# Refining a nanobody against a halobacterial acetyltransferase

The starting design is a nanobody that sits against a largely helical surface of a GNAT family acetyltransferase from Halobacteria. Every structure and outcome here is computed, and none has been measured.

Target sequence: MSETPDGVEVRPYEPGDAAAFWELKRGFELGIGEGTGGDDKLTTYEAKLTDDYRERYLSWVERCASDDPGCVVVAEAVSGGGDGDGGVESDGDDGDDDRGDDATLVGYAFALPEEMTFIWDAAVLNELFLDADYRGTGVADELMEAVLDHARSQELPLDRIVLDVDEANDRARAFYDRYGFDHWGELVARDL

Starting nanobody: QVQLVETGGGSVQAGDSLTLSCAASERNPGRVGMGWYRQVPGKEREPVAALMVVSSTTNYADSVEGRFTISRDNAKNTMYLRMSSLKPEDTAVYYCAALIDLGGVGFELYWGQGTQVTVSS

Structure prediction before any mutation:
Amino acid sequence: MSETPDGVEVRPYEPGDAAAFWELKRGFELGIGEGTGGDDKLTTYEAKLTDDYRERYLSWVERCASDDPGCVVVAEAVSGGGDGDGGVESDGDDGDDDRGDDATLVGYAFALPEEMTFIWDAAVLNELFLDADYRGTGVADELMEAVLDHARSQELPLDRIVLDVDEANDRARAFYDRYGFDHWGELVARDL
Amino acid sequence: QVQLVETGGGSVQAGDSLTLSCAASERNPGRVGMGWYRQVPGKEREPVAALMVVSSTTNYADSVEGRFTISRDNAKNTMYLRMSSLKPEDTAVYYCAALIDLGGVGFELYWGQGTQVTVSS
């Protein structure tokens, strides 16, 4: 059941992913896709997405991925290839950095590194985002399974994983319900 | 943007007490957890004490439980680590950390610059 769609691979984040990852993060913040974030927040959150914020956020992601490999995973889609058969592929010696030339990131999951589980006594799924075009394709399930596998490898005080999802985000809540997430607690607020 | 500044470090003798402070540059209503970590040169950083802001639940590493107490003063936006019965193995750079909920779109982690604690036998 949990097979990734053809041409999509879930793998750990790598430093070369930064620019593409930032675009997914923008989607997460603006509520344009599927994920733990709230629905459509375009006007309210655009001001937050400054170059300074981008730099700090990506630096944080890089540190997390370095400190706890696998806590950040990405879903990479490969463009459909031509129908060429056989041909020598390694013949050319130009353009030697084509790792991502045919690939596009379409989603990610970001769990907090193991050292931060101490604050919650639990693993934390911080962010989960998937491009809306990949809704219902099984990619979100692969991202979640990767996160759960990683969390099981951490030394967790309560053997538990937590997340924060907007109350109004019915689609995300239904997804998490399928993975056994239940109500744990809530933050309540008032205007001052 | 949140900045965390640790103070209160220094050199003391085994058995002494110290109190570390972590002041945040501004209040943040989304702060959900705070903690202290420490690092001995050549070793990985390890957790020491944590406080979950919403529930006021605290957690301590086994090596410091009963000797260290984490607390906070909301009016001053400051967290404290009171360390008593200090031992030479408590010698480390101590960092405070704050986990901030960004309004339903995930969490962000901030670290201080660290303060040295040295305990002589």

Residues are numbered sequentially along each chain, not by an antibody scheme.

The nanobody's framework and CDR2 cover the target's stretch from Glu115 to Trp120. Framework Arg45 forms a salt bridge with target Glu115, while the binder's Pro47, Ala50 and Asn59 gather around target Phe118. CDR3 reaches further across the surface, to target Phe28, Tyr45, Tyr53, Trp60 and Asn126.

Each variant is built on the best design so far, called the parent, and compared with it. All changes are in the binder.

## 1. E108Q

It seems from the prediction that the E108Q variant binds the target less strongly than the parent. Glu108 in CDR3 rests against target Tyr53 and Trp60. Glutamine keeps the shape and removes the charge, yet the variant has no reliable placement on the target. The parent's contacts do not explain why.

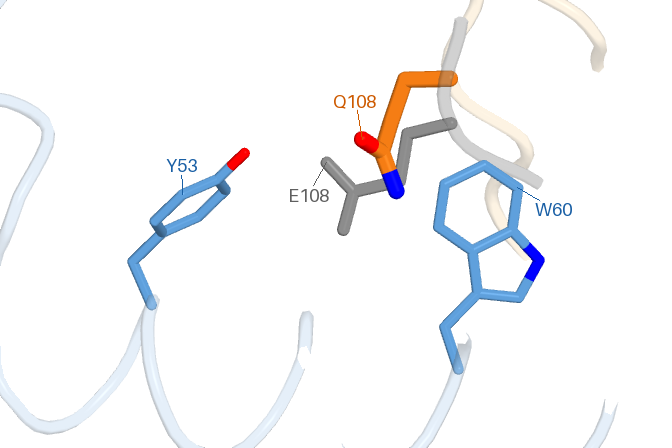
E108Q near target Tyr53 and Trp60, with the old side chain in gray, the new one in orange and target residues in blue. Only one of the repeated predictions is pictured each time, with dashes for its possible hydrogen bonds; the text goes by what most predictions agree on, which may be fewer bonds.

## 2. L99N

Relative to the parent, L99N is predicted to weaken the association with the target. Leu99 in CDR3 makes hydrophobic contact with target Leu112 and Trp120. With asparagine, the complex cannot be modelled with confidence. A polar amide is probably a poor substitute for leucine among these nonpolar neighbours.

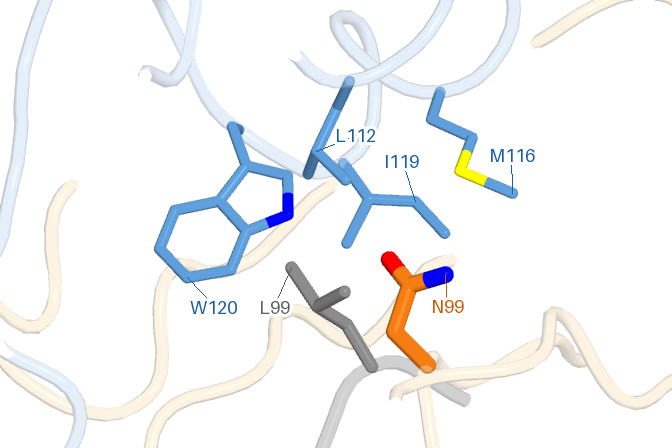
L99N with target Leu112, Met116, Ile119 and Trp120.

## 3. F107D

For the F107D variant, the computed strength of binding shrinks. Phe107 in CDR3 lies against target Val124, Asn126 and Asp164, and its backbone hydrogen-bonds to Asn126. The variant's pose is uncertain, but aspartate removes the ring and would put a negative charge near Asp164, and either could be costly.

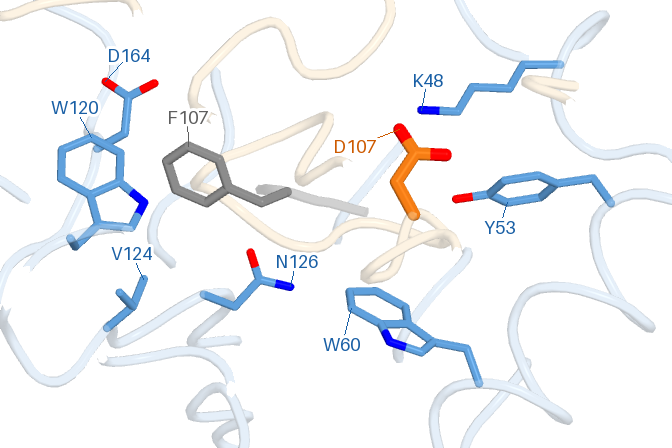
F107D laid onto the parent's pose, with target residues including Val124, Asn126 and Asp164.

## 4. A50W/G106N

With A50W/G106N, the binder may well bind the target less avidly, according to the model. Ala50 in CDR2 nestles against target Phe118 and Ile119, while Gly106 in CDR3 only grazes target Phe28, Asn126 and Glu127. Both changes add bulk, and no dependable pose emerges. This variant cannot show which is responsible.

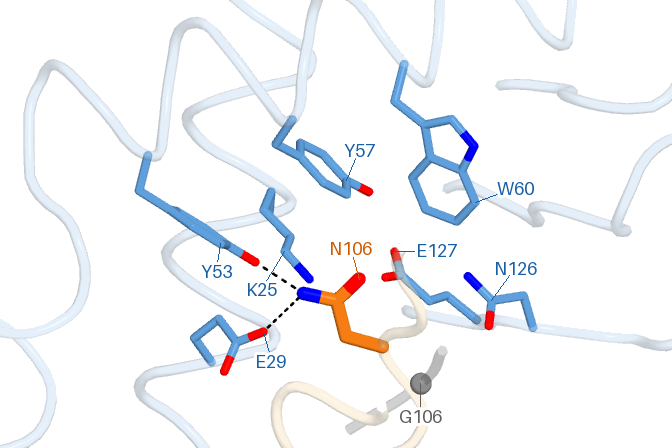
G106N with target residues including Lys25, Asn126 and Glu127.

## 5. L109R

L109R gives what is likely, by prediction, a poorer binder than the parent. Leu109 in CDR3 sits against target Trp60 and Met116. The arginine variant finds no convincing arrangement, perhaps because a long, charged side chain is hard to accommodate there.

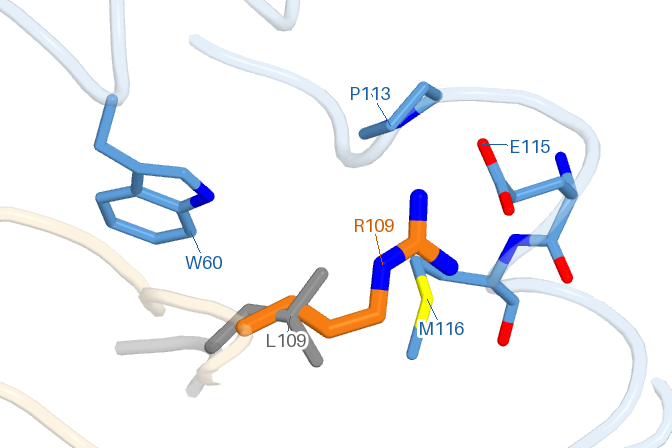
L109R laid onto the parent's pose, with target Trp60, Pro113, Glu115 and Met116.

## 6. L109G

The L109G variant is predicted to bind the target far better. Glycine gives up leucine's packing and only brushes target Trp60, Arg63 and Met116, but its neighbours gain. Binder Leu99 now reaches Met116, Glu108 forms a salt bridge with target Arg56, and Tyr110 hydrogen-bonds to the same arginine. Binder Tyr37 loses contact with Met116, and Phe107 with target Asp164.

Removing the side chain probably gives CDR3 the room or flexibility to settle better. A residue can touch the target and still hold back the rest of its loop. This variant becomes the parent.

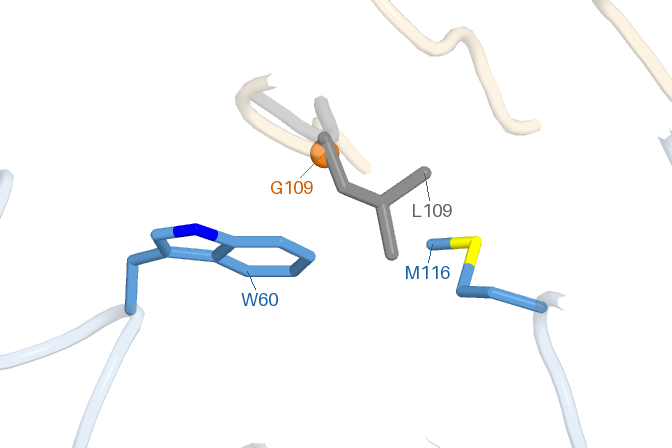
L109G with target Trp60 and Met116.

## 7. V54D/G109L

The V54D/G109L variant seems, as modelled, to bind less strongly than the parent. Val54 in CDR2 touches target Leu187, whereas aspartate makes no lasting contact. The restored Leu109 meets target Trp60 and Met116 again, but binder Leu99 loses Met116 and the salt bridge from Glu108 to target Arg56 disappears. This suggests a partial undoing of the previous gain, although the two changes cannot be separated here.

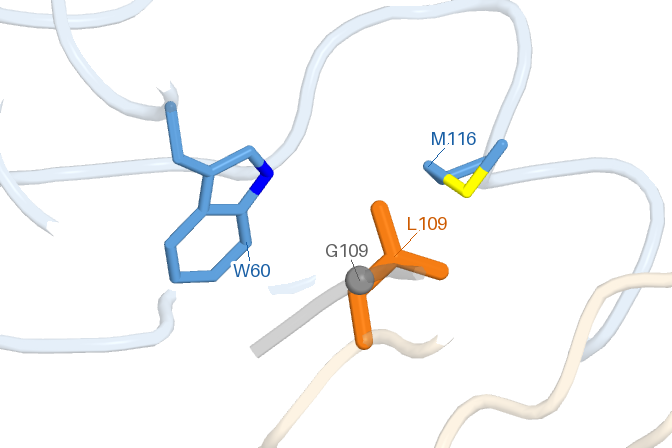
G109L with target Trp60 and Met116.

## 8. F107Y

Relative to the parent, F107Y strengthens the predicted association. In this parent, Phe107 lies against target Trp120 and Val124. Tyrosine keeps the Trp120 contact and the backbone hydrogen bond to target Asn126, and adds a backbone hydrogen bond to target Trp60. Its side chain also hydrogen-bonds to target Asp164.

The site appears to suit a ring tipped with a hydrogen-bond donor, which aspartate could not supply. F107Y joins L109G in the parent.

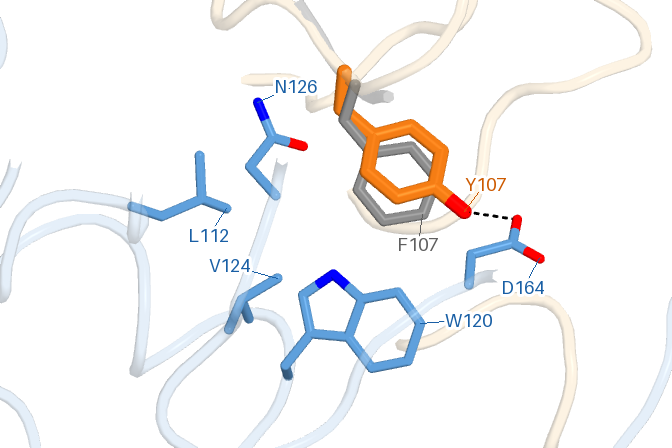
F107Y with target Leu112, Trp120, Val124, Asn126 and Asp164.

## 9. G109L

For the G109L variant, the modelled strength of binding shrinks sharply. Leucine regains its packing against target Trp60 and Met116, but binder Tyr107 and Glu108 lose their contacts with Trp60, and Leu99 loses Met116. Made alone, this reversal supports the idea that a side chain at position 109 competes with its neighbours for the same surface.

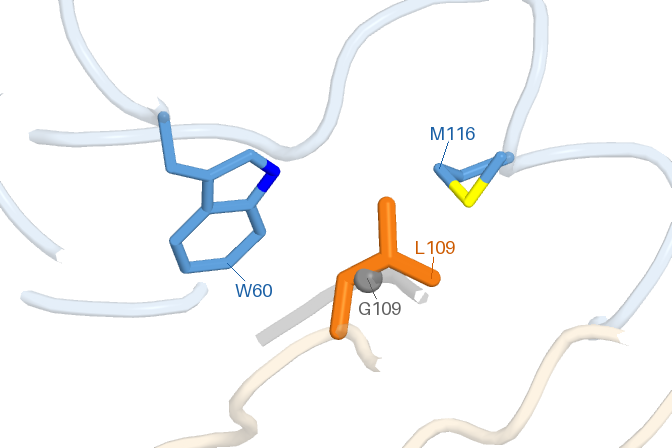
G109L with target Trp60 and Met116.

## 10. G35R

With G35R, the binder is expected to bind the target much less avidly. Gly35 in CDR1 lies just within reach of target Ile119. The variant yields no trustworthy pose, plausibly because there is too little space for arginine. Light contact at a glycine need not mean there is a cavity to fill.

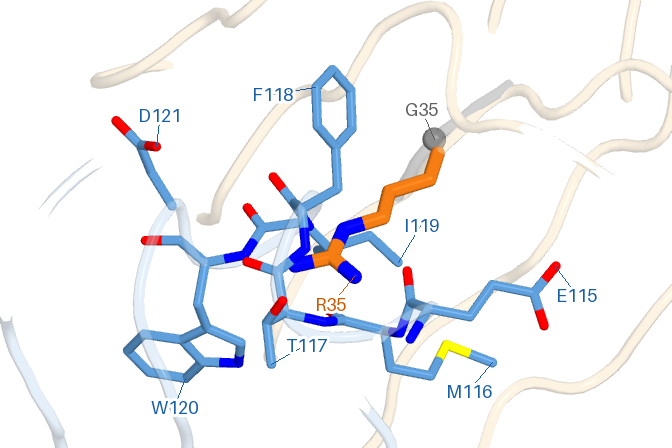
G35R laid onto the parent's pose, with the target stretch from Glu115 to Asp121.

## 11. A50I

A50I makes what is likely a much poorer binder in the prediction. Alanine touches both target Phe118 and Ile119, while isoleucine keeps only Phe118, and the nanobody shifts. Binder Pro47 leaves Phe118, and Arg45 loses its salt bridge with target Glu115 and comes near the like-charged target Arg63. The extra bulk seems to push the framework out of position.

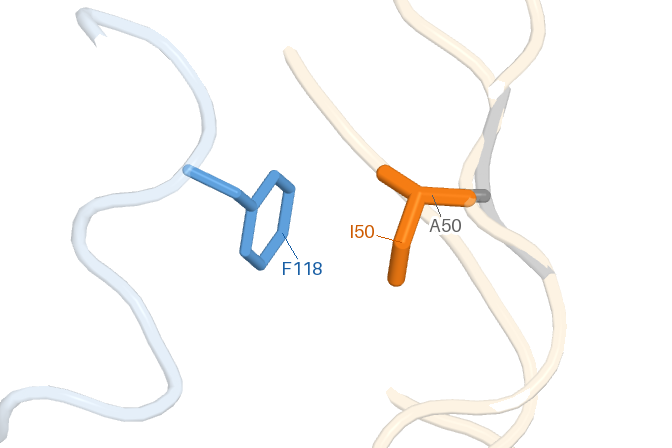
A50I beside target Phe118, with the parent laid onto the new pose.

## 12. A50W

The A50W variant, this time without a second change, is computed to bind the target far worse. Tryptophan also contacts target Phe118 but not Ile119. Binder Arg45 loses its salt bridge, Leu99 loses target Leu112, and Tyr107 loses its hydrogen bond to target Asp164. Crowding at this one position apparently disturbs contacts across the interface.

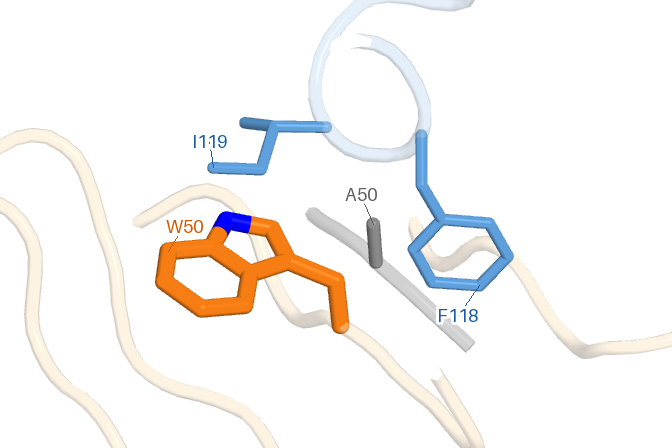
A50W with target Phe118 and Ile119.

## 13. A50L/N59H

It seems from the model that A50L/N59H binds far less strongly than the parent. Leu50 retains only target Phe118. In this parent, Asn59 in CDR2 touches Phe118 and hydrogen-bonds to target Asp121, whereas histidine has no stable contact. The nanobody moves, and the Arg45 salt bridge breaks again. This resembles A50I, though the histidine may contribute.

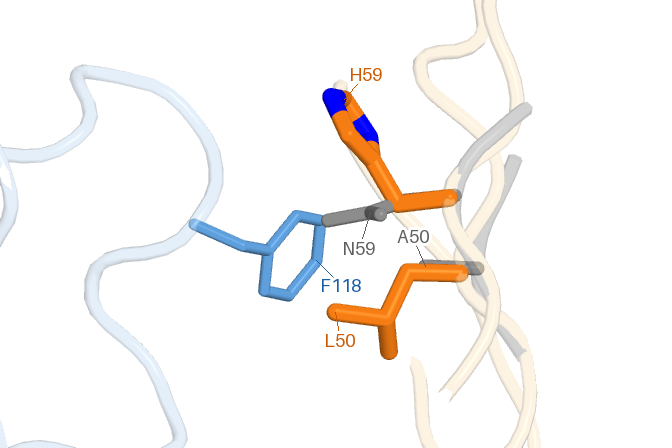
A50L/N59H and target Phe118, with the parent laid onto the new pose.

## 14. L99W

Relative to the parent, L99W greatly weakens the predicted association. Leu99 now fits among target Leu112, Met116 and Ile119, and tryptophan keeps only Met116. Binder Trp111 loses its own contact with Met116, and new hydrogen bonds elsewhere do not appear to compensate. Taken with L99N, this suggests the site needs a side chain that is both nonpolar and moderate in size.

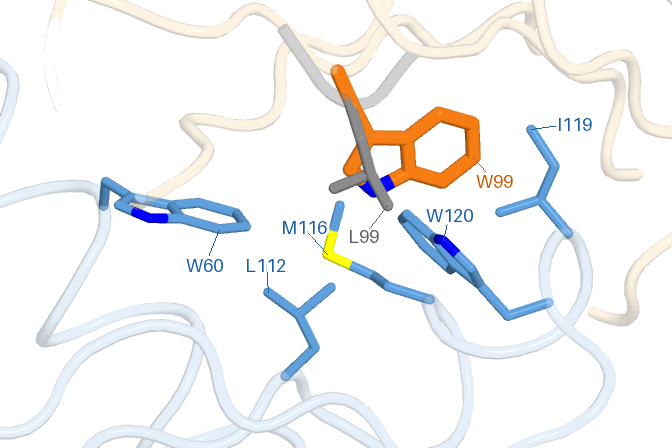
L99W with target Trp60, Leu112, Met116, Ile119 and Trp120.

## 15. M52R/E108Q

For the M52R/E108Q variant, the predicted strength of binding grows. Met52 in CDR2 simply leans on target Trp120. Arginine lies along both Ile119 and Trp120 and hydrogen-bonds to their backbone, using its long chain for packing and its tip as a donor. Glu108 touches only target Trp60 in this parent, while Gln108 adds packing against Tyr57 and a hydrogen bond to Tyr53.

E108Q alone fared worse in the starting design, so either the remodelled CDR3 now suits it or Arg52 outweighs its cost. Neither change can take the credit alone, and both are carried forward.

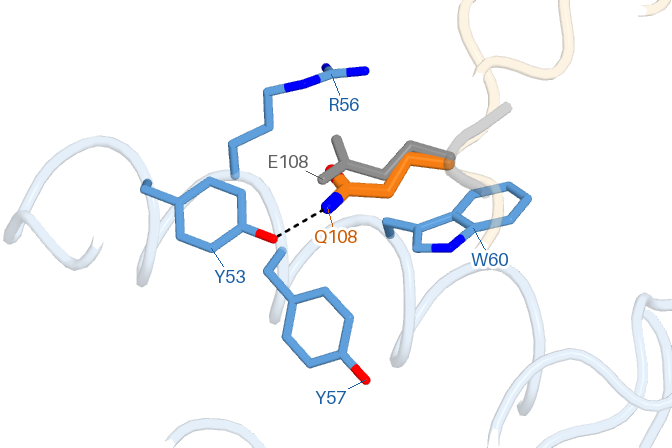
E108Q with target Tyr53, Arg56, Tyr57 and Trp60.

## 16. V105D/Q108V

With V105D/Q108V, the modelled binder may well bind much less avidly. Val105 in CDR3 rests on target Glu29 and Tyr45, and its backbone hydrogen-bonds to target Lys25. Neither Asp105 nor Val108 keeps a consistent contact, and the pose shifts. Aspartate may be repelled by Glu29, while valine lacks glutamine's reach and its amide for bonding to target Tyr53. Their separate effects are unknown.

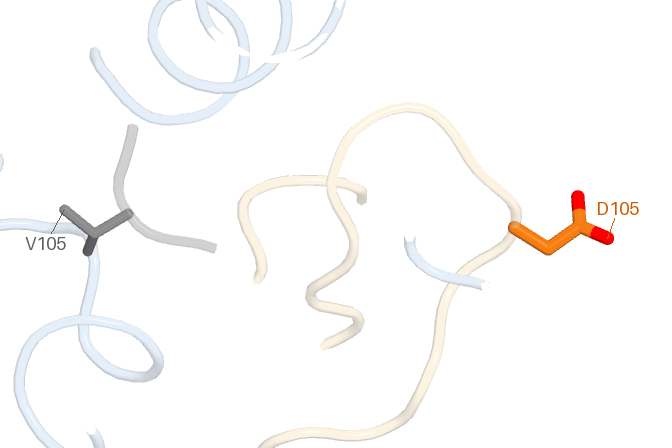
V105D with the parent laid onto the new pose and no target residue close enough to draw.

## 17. A50V

A50V gives what is predicted to be a much poorer binder than the parent. Even valine loses target Ile119 and displaces the nanobody. Binder Pro47 comes away from target Phe118, and Arg52 trades its hold on target Trp120 for a salt bridge with Asp121 and a hydrogen bond to the Phe118 backbone. Position 50 appears to have little room beyond a methyl group.

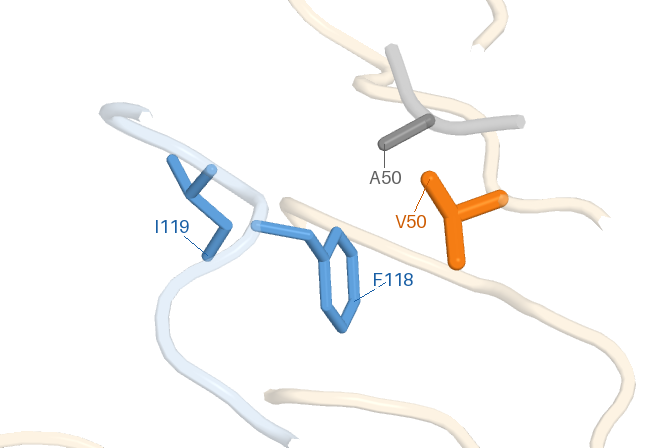
A50V with target Phe118 and Ile119.

## The final design and what the target wants

The best design carries M52R/F107Y/E108Q/L109G. It has a confidently modelled interface and is predicted to bind far better than the starting nanobody.

Final nanobody: QVQLVETGGGSVQAGDSLTLSCAASERNPGRVGMGWYRQVPGKEREPVAALRVVSSTTNYADSVEGRFTISRDNAKNTMYLRMSSLKPEDTAVYYCAALIDLGGVGYQGYWGQGTQVTVSS

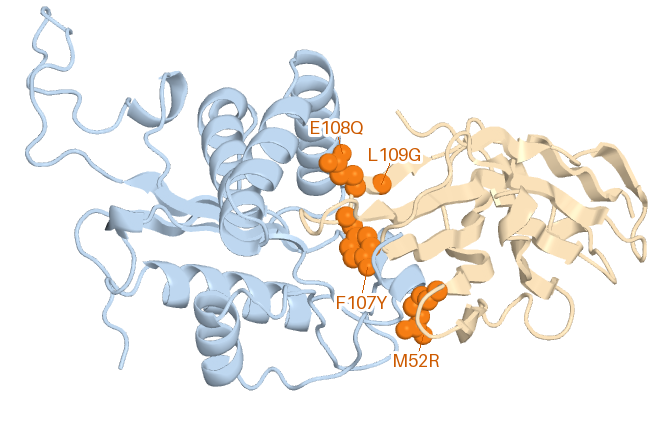
The final complex, with the target in pale blue, the binder in pale orange and the side chains that differ from the start as orange spheres.

The predictions favor a close fit over the target's Glu115 to Trp120 stretch. On the binder, that means Arg45 paired with target Glu115, alanine at 50 against target Phe118 and Ile119, and leucine at 99 among the target's nonpolar side chains.

In CDR3, they favor glycine at 109, which seems to let neighbouring residues reach target Trp60 and Met116, and tyrosine at 107, which combines packing on target Trp120 with a hydrogen bond to Asp164. Arg52 and Gln108 are favored as a pair, each offering both packing and hydrogen bonding.

The predictions argue against added bulk at binder positions 35, 50, 99 and 109, asparagine at 99 and aspartate at 107. Aspartate at 54 or 105 is also suspect, though each was tried only alongside another change. Overall, the modelled target favors small residues where the fit is tight, and hydrogen bonds added without sacrificing packing.